# Antibody Fv design against a Streptomyces winged helix-turn-helix regulator

Target, a winged helix-turn-helix transcriptional regulator from Streptomyces: MTRSRAGDPDVCGVTAAVAVIDGKWKTALLWLLEAGPRRPGELRRELPGLSEKVLTATLREMAGDGLVEREVFDVLPLKTVYSLTPFGRELSEALAPLADWGHRRLEVLAAARRSS

Starting Fv, with heavy (HC) and light (LC) chains each numbered sequentially: VH: EVQLVESGGGLVQPGGSLRLSCAASGFLVSGYVIHWVRQAPGKGLEWVAYIPASFNITSYADSVKGRFTISADTSKNTAYLQMNSLRAEDTAVYYCARSYFFNRARLHYWGQGTLVTVSS VL: DIQMTQSPSSLSASVGDRVTITCRASQSIDDLLAWYQQKPGKAPKLLIYSASKLQSGVPSRFSGSRSGTDFTLTISSLQPEDFATYYCQQQFSEPPTFGQGTKVEIK

Computed backbone of the complex, before any changes:
């Protein structure tokens, strides 16, 4: 039996969690959707530099990871809305202490620079 | 210790402008969301605006949209509320508050407020 | 906009009483609701977030609950320092809106 690697997302919960937020836009999109359901155009307007192609691909990946769901309304023109799933909201809650830890690290580095 | 100190309030005539400052200490604003919330004398709380300082993605209440601009200067660790075309109904104590980047409903650090009075 | 309707607008109570304040959302907001306490001349203080989670440093006599779009703040045994105005706030959809407040007074 080959020894399991610590970084394998199939056996390491931390690695699995990092993998689902890995990417330029995923944490920003998760953050925007935390505030409620959004249409793709709303997401793009709030994230300059995010193309429709990249947004669509990124949201598809997030949906594949169970973080977001897409609802399509049968009206013309076709209306699409994205929202967090309960699983995605659980991830958002879990990210808070990690974000706080990261922010405190930045404050430590800033303090070190002031004293040098 | 985390502190938020508002300044820039005062008496101003209708149609005038005023810039409020929210100076932060004990933390870097760049990792957080800064809110402005106001309270008219004897009235309840009204959310005004927020900015996640590192993303500069702003949101405003309809009552102030087009007249107020929230901004942040991470190099000065300060957030601002530029208030233009002021009206009597803008009279209030203006609080700044901080939330974590995620869980933005959690406004657990507030300043003591600065009074803005719009009166002729 | 999502309206938050608090009831009652005011109440009188004695030290030791159980106090219940209700907040109703005009639509579903999941559990994205916070409760704040504000004393005269002071800034608001966060008590409860995510409908039922107690903020660090807040006494355990405070609790929150949700039933659909109805949210309840409960103070199990009112203390002298609990006489204040209480606000709910939703963060489900922009703009995040507050209730009108509930003033808790000494009987």

All structures and outcomes here were predicted computationally, and none has been tested in the laboratory.

## Round 1: HC F101P

HC F101, in CDR-H3, lay against target W31 and hydrogen-bonded to it through the backbone. With proline in its place, predicted binding was weaker.

The hydrogen bond survived, but the proline rested on target A99 instead of W31. New contacts from HC F55 to target A28 and HC Y100 to target A96 did not compensate. Losing the aromatic ring against W31 was a likely cost.

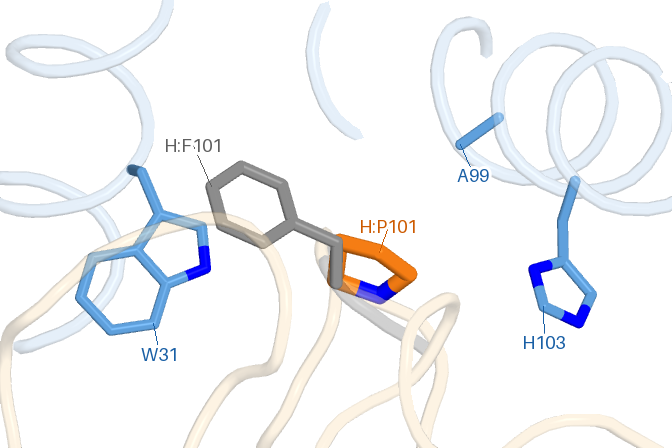
HC F101P beside target W31, A99 and H103, with the old side chain gray, the new one orange and target residues blue. These views use one predicted model apiece and draw its polar contacts as dashes; a bond that most other predictions lack is treated as absent in the text.

## Round 2: HC F101W

The same phenylalanine on target W31 was changed to a larger aromatic residue. The calculation disfavored the change.

Tryptophan kept both the packing and the backbone bond to W31, and HC Y100 again reached target A96, so the contacts did not explain the loss. Together with round 1, this suggested that the site suited phenylalanine's particular size and shape.

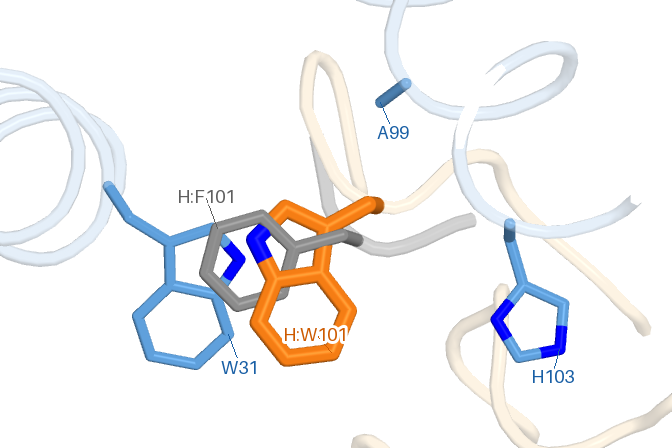
HC F101W with target W31, A99 and H103.

## Round 3: HC Y32D and LC F92K

HC Y32, in CDR-H1, hydrogen-bonded to target D100 and leaned on target H103. LC F92, in CDR-L3, only grazed target A35, G36 and R89. Predicted binding was essentially unchanged, and the starting design remained the parent sequence.

The aspartate made no lasting contact, while the lysine stayed as peripheral as the phenylalanine had been. The tyrosine's contacts apparently mattered little, unless the two changes offset each other.

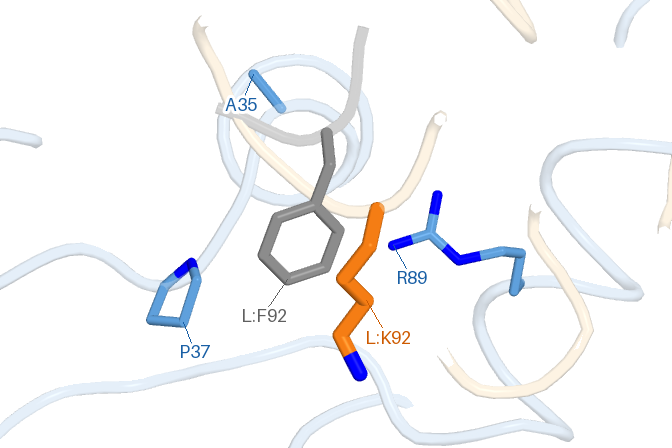
LC F92K with target A35, P37 and R89.

## Round 4: LC L32N

LC L32, in CDR-L1, rested against target R89. Replacing it with asparagine was predicted to stabilize the complex, and this design became the parent sequence.

The asparagine itself only brushed R89. The new contacts arose in CDR-H3, where HC Y100 met target A96 and HC R104 gained a backbone hydrogen bond to target E34. A small polar residue may have suited the charged arginine better than leucine did, letting the Fv settle slightly differently.

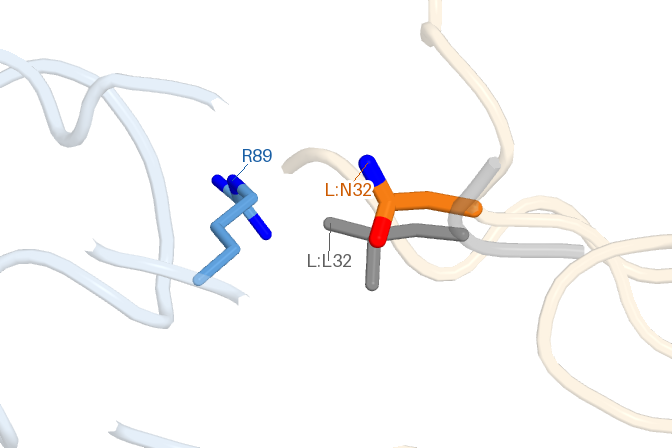
LC L32N near target R89, with the old binder superimposed on the new pose.

## Round 5: HC I57T

HC I57, in CDR-H2, touched target W31. Threonine made no appreciable difference to the modelled interface and was not carried forward.

It still met W31, which suggested that a smaller β-branched side chain was enough here and that the hydroxyl added little.

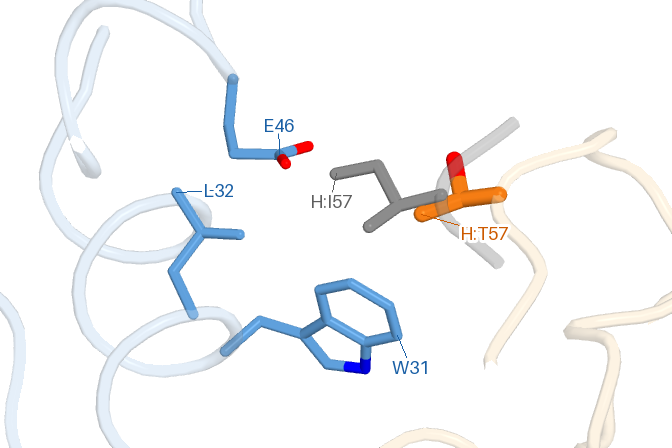
HC I57T with target W31, L32 and E46.

## Round 6: HC F102A/N103D

In CDR-H3, HC F102 sat in a largely hydrophobic patch formed by target L30, W31, S92, L95 and A96. HC N103 made a backbone hydrogen bond to target E34. Predicted binding was far weaker, and the parent sequence was kept.

No reliable pose emerged. Alanine would leave the patch mostly empty, and aspartate would bring negative charge near target E34 and E93. Either could have been responsible.

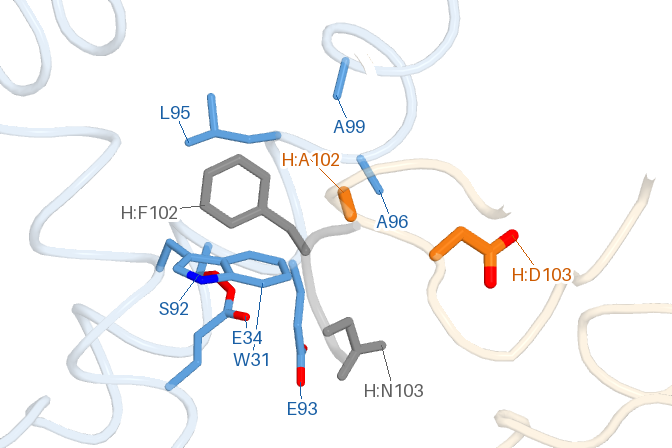
HC F102A/N103D with target W31, E34, S92, E93, L95, A96 and A99.

## Round 7: HC F101M/F102E

This round replaced both CDR-H3 phenylalanines, HC F101 on target W31 and HC F102 in the adjoining hydrophobic patch. The pair was expected to reduce affinity sharply and was dropped.

The Fv could not be placed with confidence. Burying a carboxylate among leucine and tryptophan side chains was a plausible cause, although HC F101 had already proved sensitive on its own.

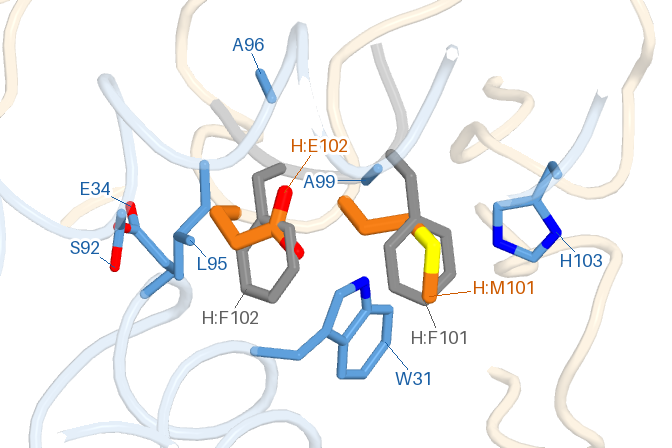
HC F101M/F102E with target W31, E34, S92, L95, A96, A99 and H103.

## Round 8: HC L28I/F102W

HC L28, in CDR-H1, made only glancing contact with target H103, while HC F102 occupied the hydrophobic patch. The modelled interface deteriorated greatly, so neither change was retained.

The tryptophan kept the phenylalanine's partners and added target T27 and A99. The isoleucine reached target E107 and HC R104 touched target A35, but HC Y100 left target A96. A wider set of contacts thus did not mean a better fit. The indole may have been too bulky, though the HC L28I change was never tested separately.

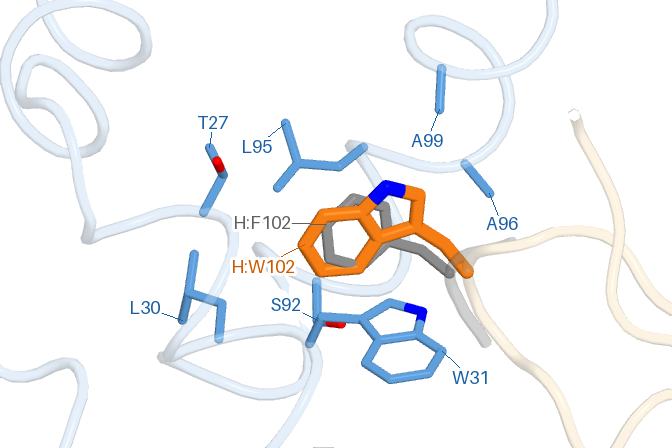
HC F102W with target T27, L30, W31, S92, L95, A96 and A99.

## Round 9: LC E94P

In the parent sequence, LC E94 of CDR-L3 lay against target A35, and their backbones shared a hydrogen bond. Proline was predicted to destabilize the complex severely and was rejected.

The prediction gave no dependable pose. Proline lacks an amide hydrogen and restricts the backbone, so it may have disrupted the pairing with A35. It also removed a carboxylate that had formed a salt bridge with target R38 in the starting design.

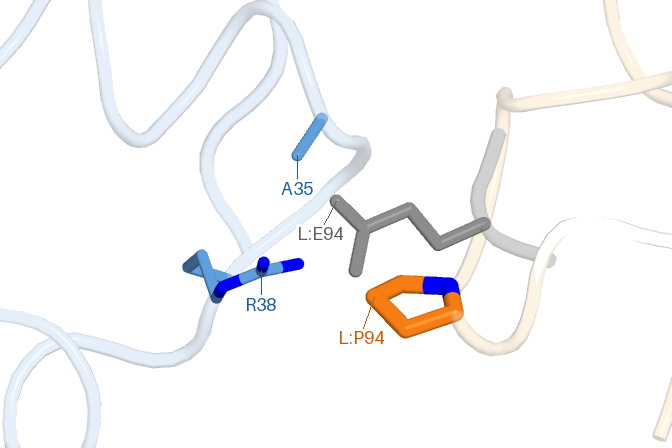
LC E94P with target A35 and R38.

## Round 10: LC K53A/Q91D

LC K53, in CDR-L2, formed a salt bridge with target E93, and LC Q91, in CDR-L3, lightly touched target R89. The calculation strongly disfavored the pair, leaving the parent sequence in place.

The binding pose became uncertain. Removing a positive charge and adding a negative one could both have hurt near an acidic stretch of the target, despite the nearby R89.

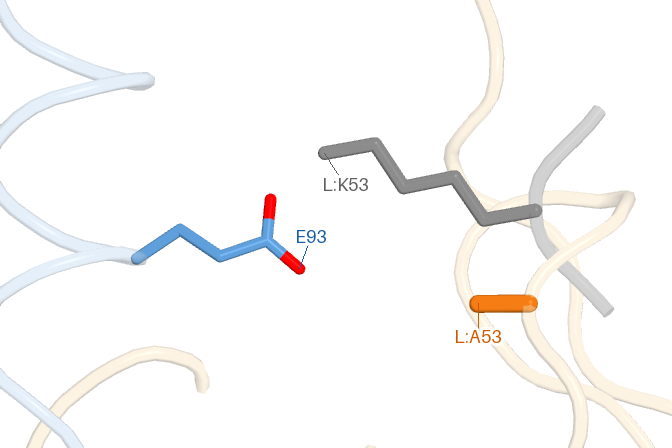
LC K53A with target E93.

## Round 11: LC K53Y/Q91D

Here tyrosine replaced the LC lysine that paired with target E93, again alongside aspartate at LC Q91 near target R89. Predicted binding was much weaker, and this pair was also discarded.

Once more there was no trustworthy pose, so a larger side chain at LC 53 offered no rescue. Both rounds removed the lysine and introduced the aspartate, which left the two effects inseparable.

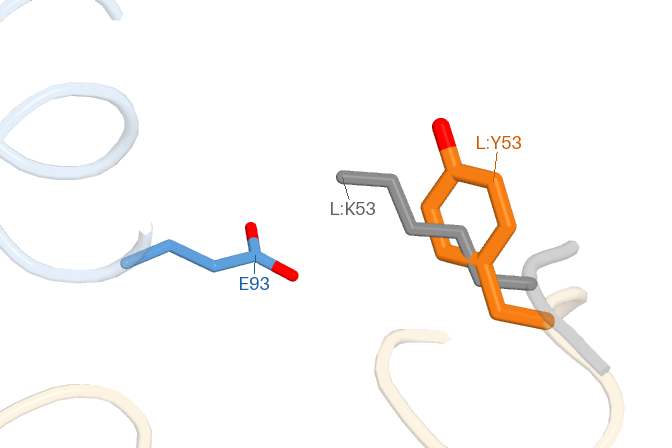
LC K53Y with target E93.

## Round 12: HC Y100E and LC F92Y

HC Y100, in CDR-H3, rested on target A96. LC F92 by now lay against target R89 and made a backbone hydrogen bond to it. Together the changes were expected to enhance affinity, and both entered the parent sequence.

LC Y92 kept that bond and reached target P37, while HC F102 gained contact with target E34. HC R106 took over the salt bridge to target E93 from LC K53. The new HC E100 sat close to the like-charged target D100, normally a liability, so the benefit may have come from the tyrosine or the rearranged salt bridge. Neither change was tested alone.

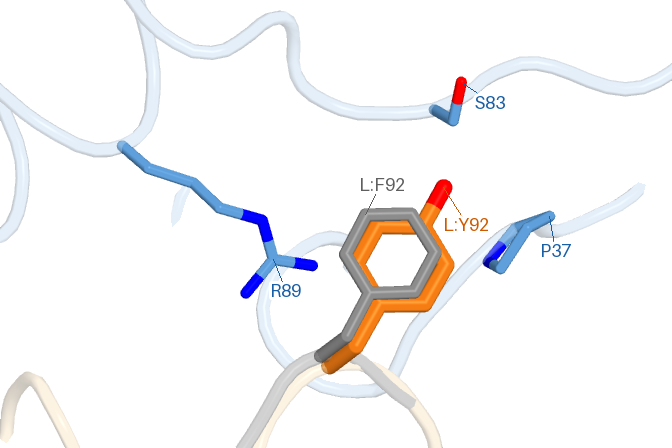
LC F92Y with target P37, S83 and R89.

## Round 13: HC R104V and LC Y92W

HC R104, in CDR-H3, lay against target W31, hydrogen-bonded to its backbone and formed a salt bridge with target E34. LC Y92 contacted target P37 and R89. The modelled interface deteriorated markedly, and the parent sequence stood.

Valine touched target W31 and A35 but could replace neither polar interaction. The tryptophan leaned on R89, losing the backbone bond and the P37 contact. HC Y50 and HC F55 gained contacts with target W31 and A28, respectively, to no avail. Losing the arginine was a likely cause, though the tryptophan could have contributed.

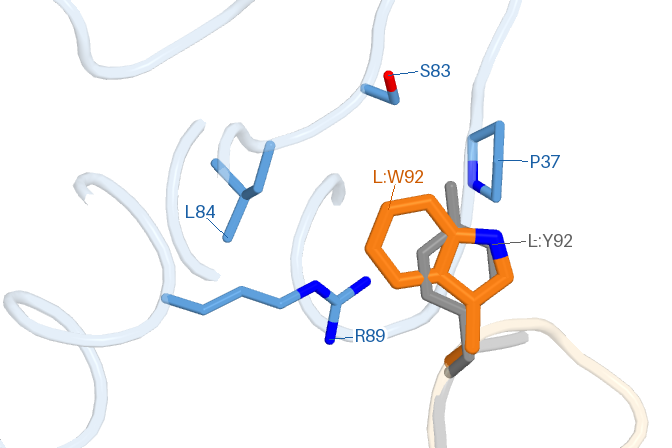
LC Y92W with target P37, S83, L84 and R89.

## Round 14: HC P52S/F55Y

In CDR-H2, HC P52 touched target W31, whereas HC F55 had no consistent partner. Predicted binding was stronger with the two changes, which were carried into the parent sequence.

Serine maintained the W31 contact, and the tyrosine settled against target A28 and W31. HC Y50 also engaged W31, while HC F102 lost touch with target E34. Removing the proline may have freed the loop to enclose W31 more fully, but the credit belonged to the pair.

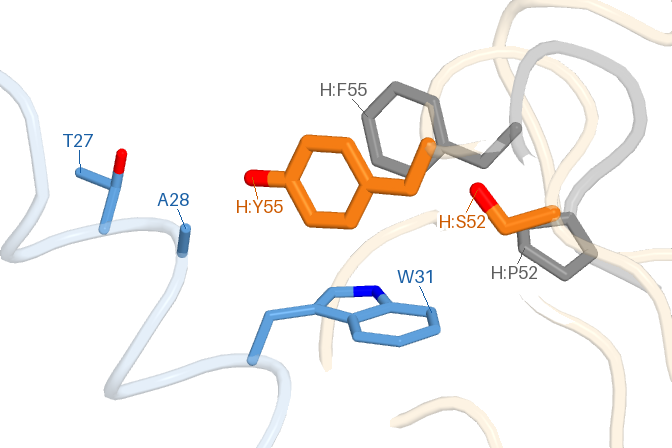
HC P52S/F55Y with target T27, A28 and W31.

## Round 15: HC Y32R/N103T

HC Y32 hydrogen-bonded to target D100 and lay against target H103. HC N103 bonded to target E34 through the backbone and also hydrogen-bonded to target E93. The calculation was indifferent to the changes, and they were not adopted.

Arginine formed a salt bridge with D100, while threonine kept the E34 bond and merely touched E93. HC S30 gained a hydrogen bond to target H103, and HC F102 regained target L30. These gains may have only balanced the losses, although round 3 had also hinted that HC 32 mattered little.

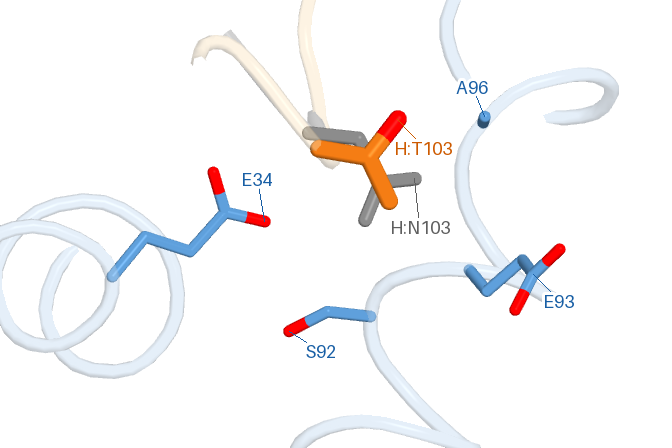
HC N103T with target E34, S92, E93 and A96.

## The best design

The best design came from round 14 and carried HC P52S/F55Y/Y100E and LC L32N/F92Y. Its predicted binding was far stronger than that of the starting Fv, and its interface was modelled with confidence.

Final sequence: VH: EVQLVESGGGLVQPGGSLRLSCAASGFLVSGYVIHWVRQAPGKGLEWVAYISASYNITSYADSVKGRFTISADTSKNTAYLQMNSLRAEDTAVYYCARSEFFNRARLHYWGQGTLVTVSS VL: DIQMTQSPSSLSASVGDRVTITCRASQSIDDNLAWYQQKPGKAPKLLIYSASKLQSGVPSRFSGSRSGTDFTLTISSLQPEDFATYYCQQQYSEPPTFGQGTKVEIK

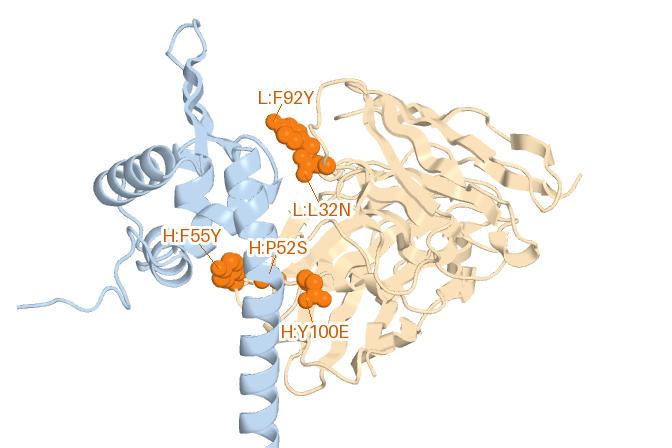
The final complex, with the target pale blue, the binder pale orange and side chains that differ from the start as orange spheres.

## What the predictions favored

The modelled interface centered on target W31, surrounded by HC V33, Y50, S52, Y55, I57, F101, F102 and R104. The predictions favored phenylalanine at HC 101 over proline or tryptophan. They also favored keeping HC F102 against target S92, L95 and A96, since small, acidic and larger replacements all fared badly, though always alongside another change. In CDR-H2, serine at HC 52 with tyrosine at HC 55 was preferred.

Around this core, the favored designs met the target's glutamates with positive charge: HC R104 at E34, and LC K53 or HC R106 at E93. Near target R89, they had a small polar asparagine at LC 32 and, later, tyrosine at LC 92, which arrived together with HC E100. LC E94 held backbone contact with target A35. HC 32 and HC 57 appeared more tolerant.

The predictions argued against proline at HC 101 or LC 94, extra bulk at the CDR-H3 phenylalanines, and combinations that removed HC R104 or replaced LC K53 while adding LC D91. Additional contacts alone were a poor guide to predicted affinity.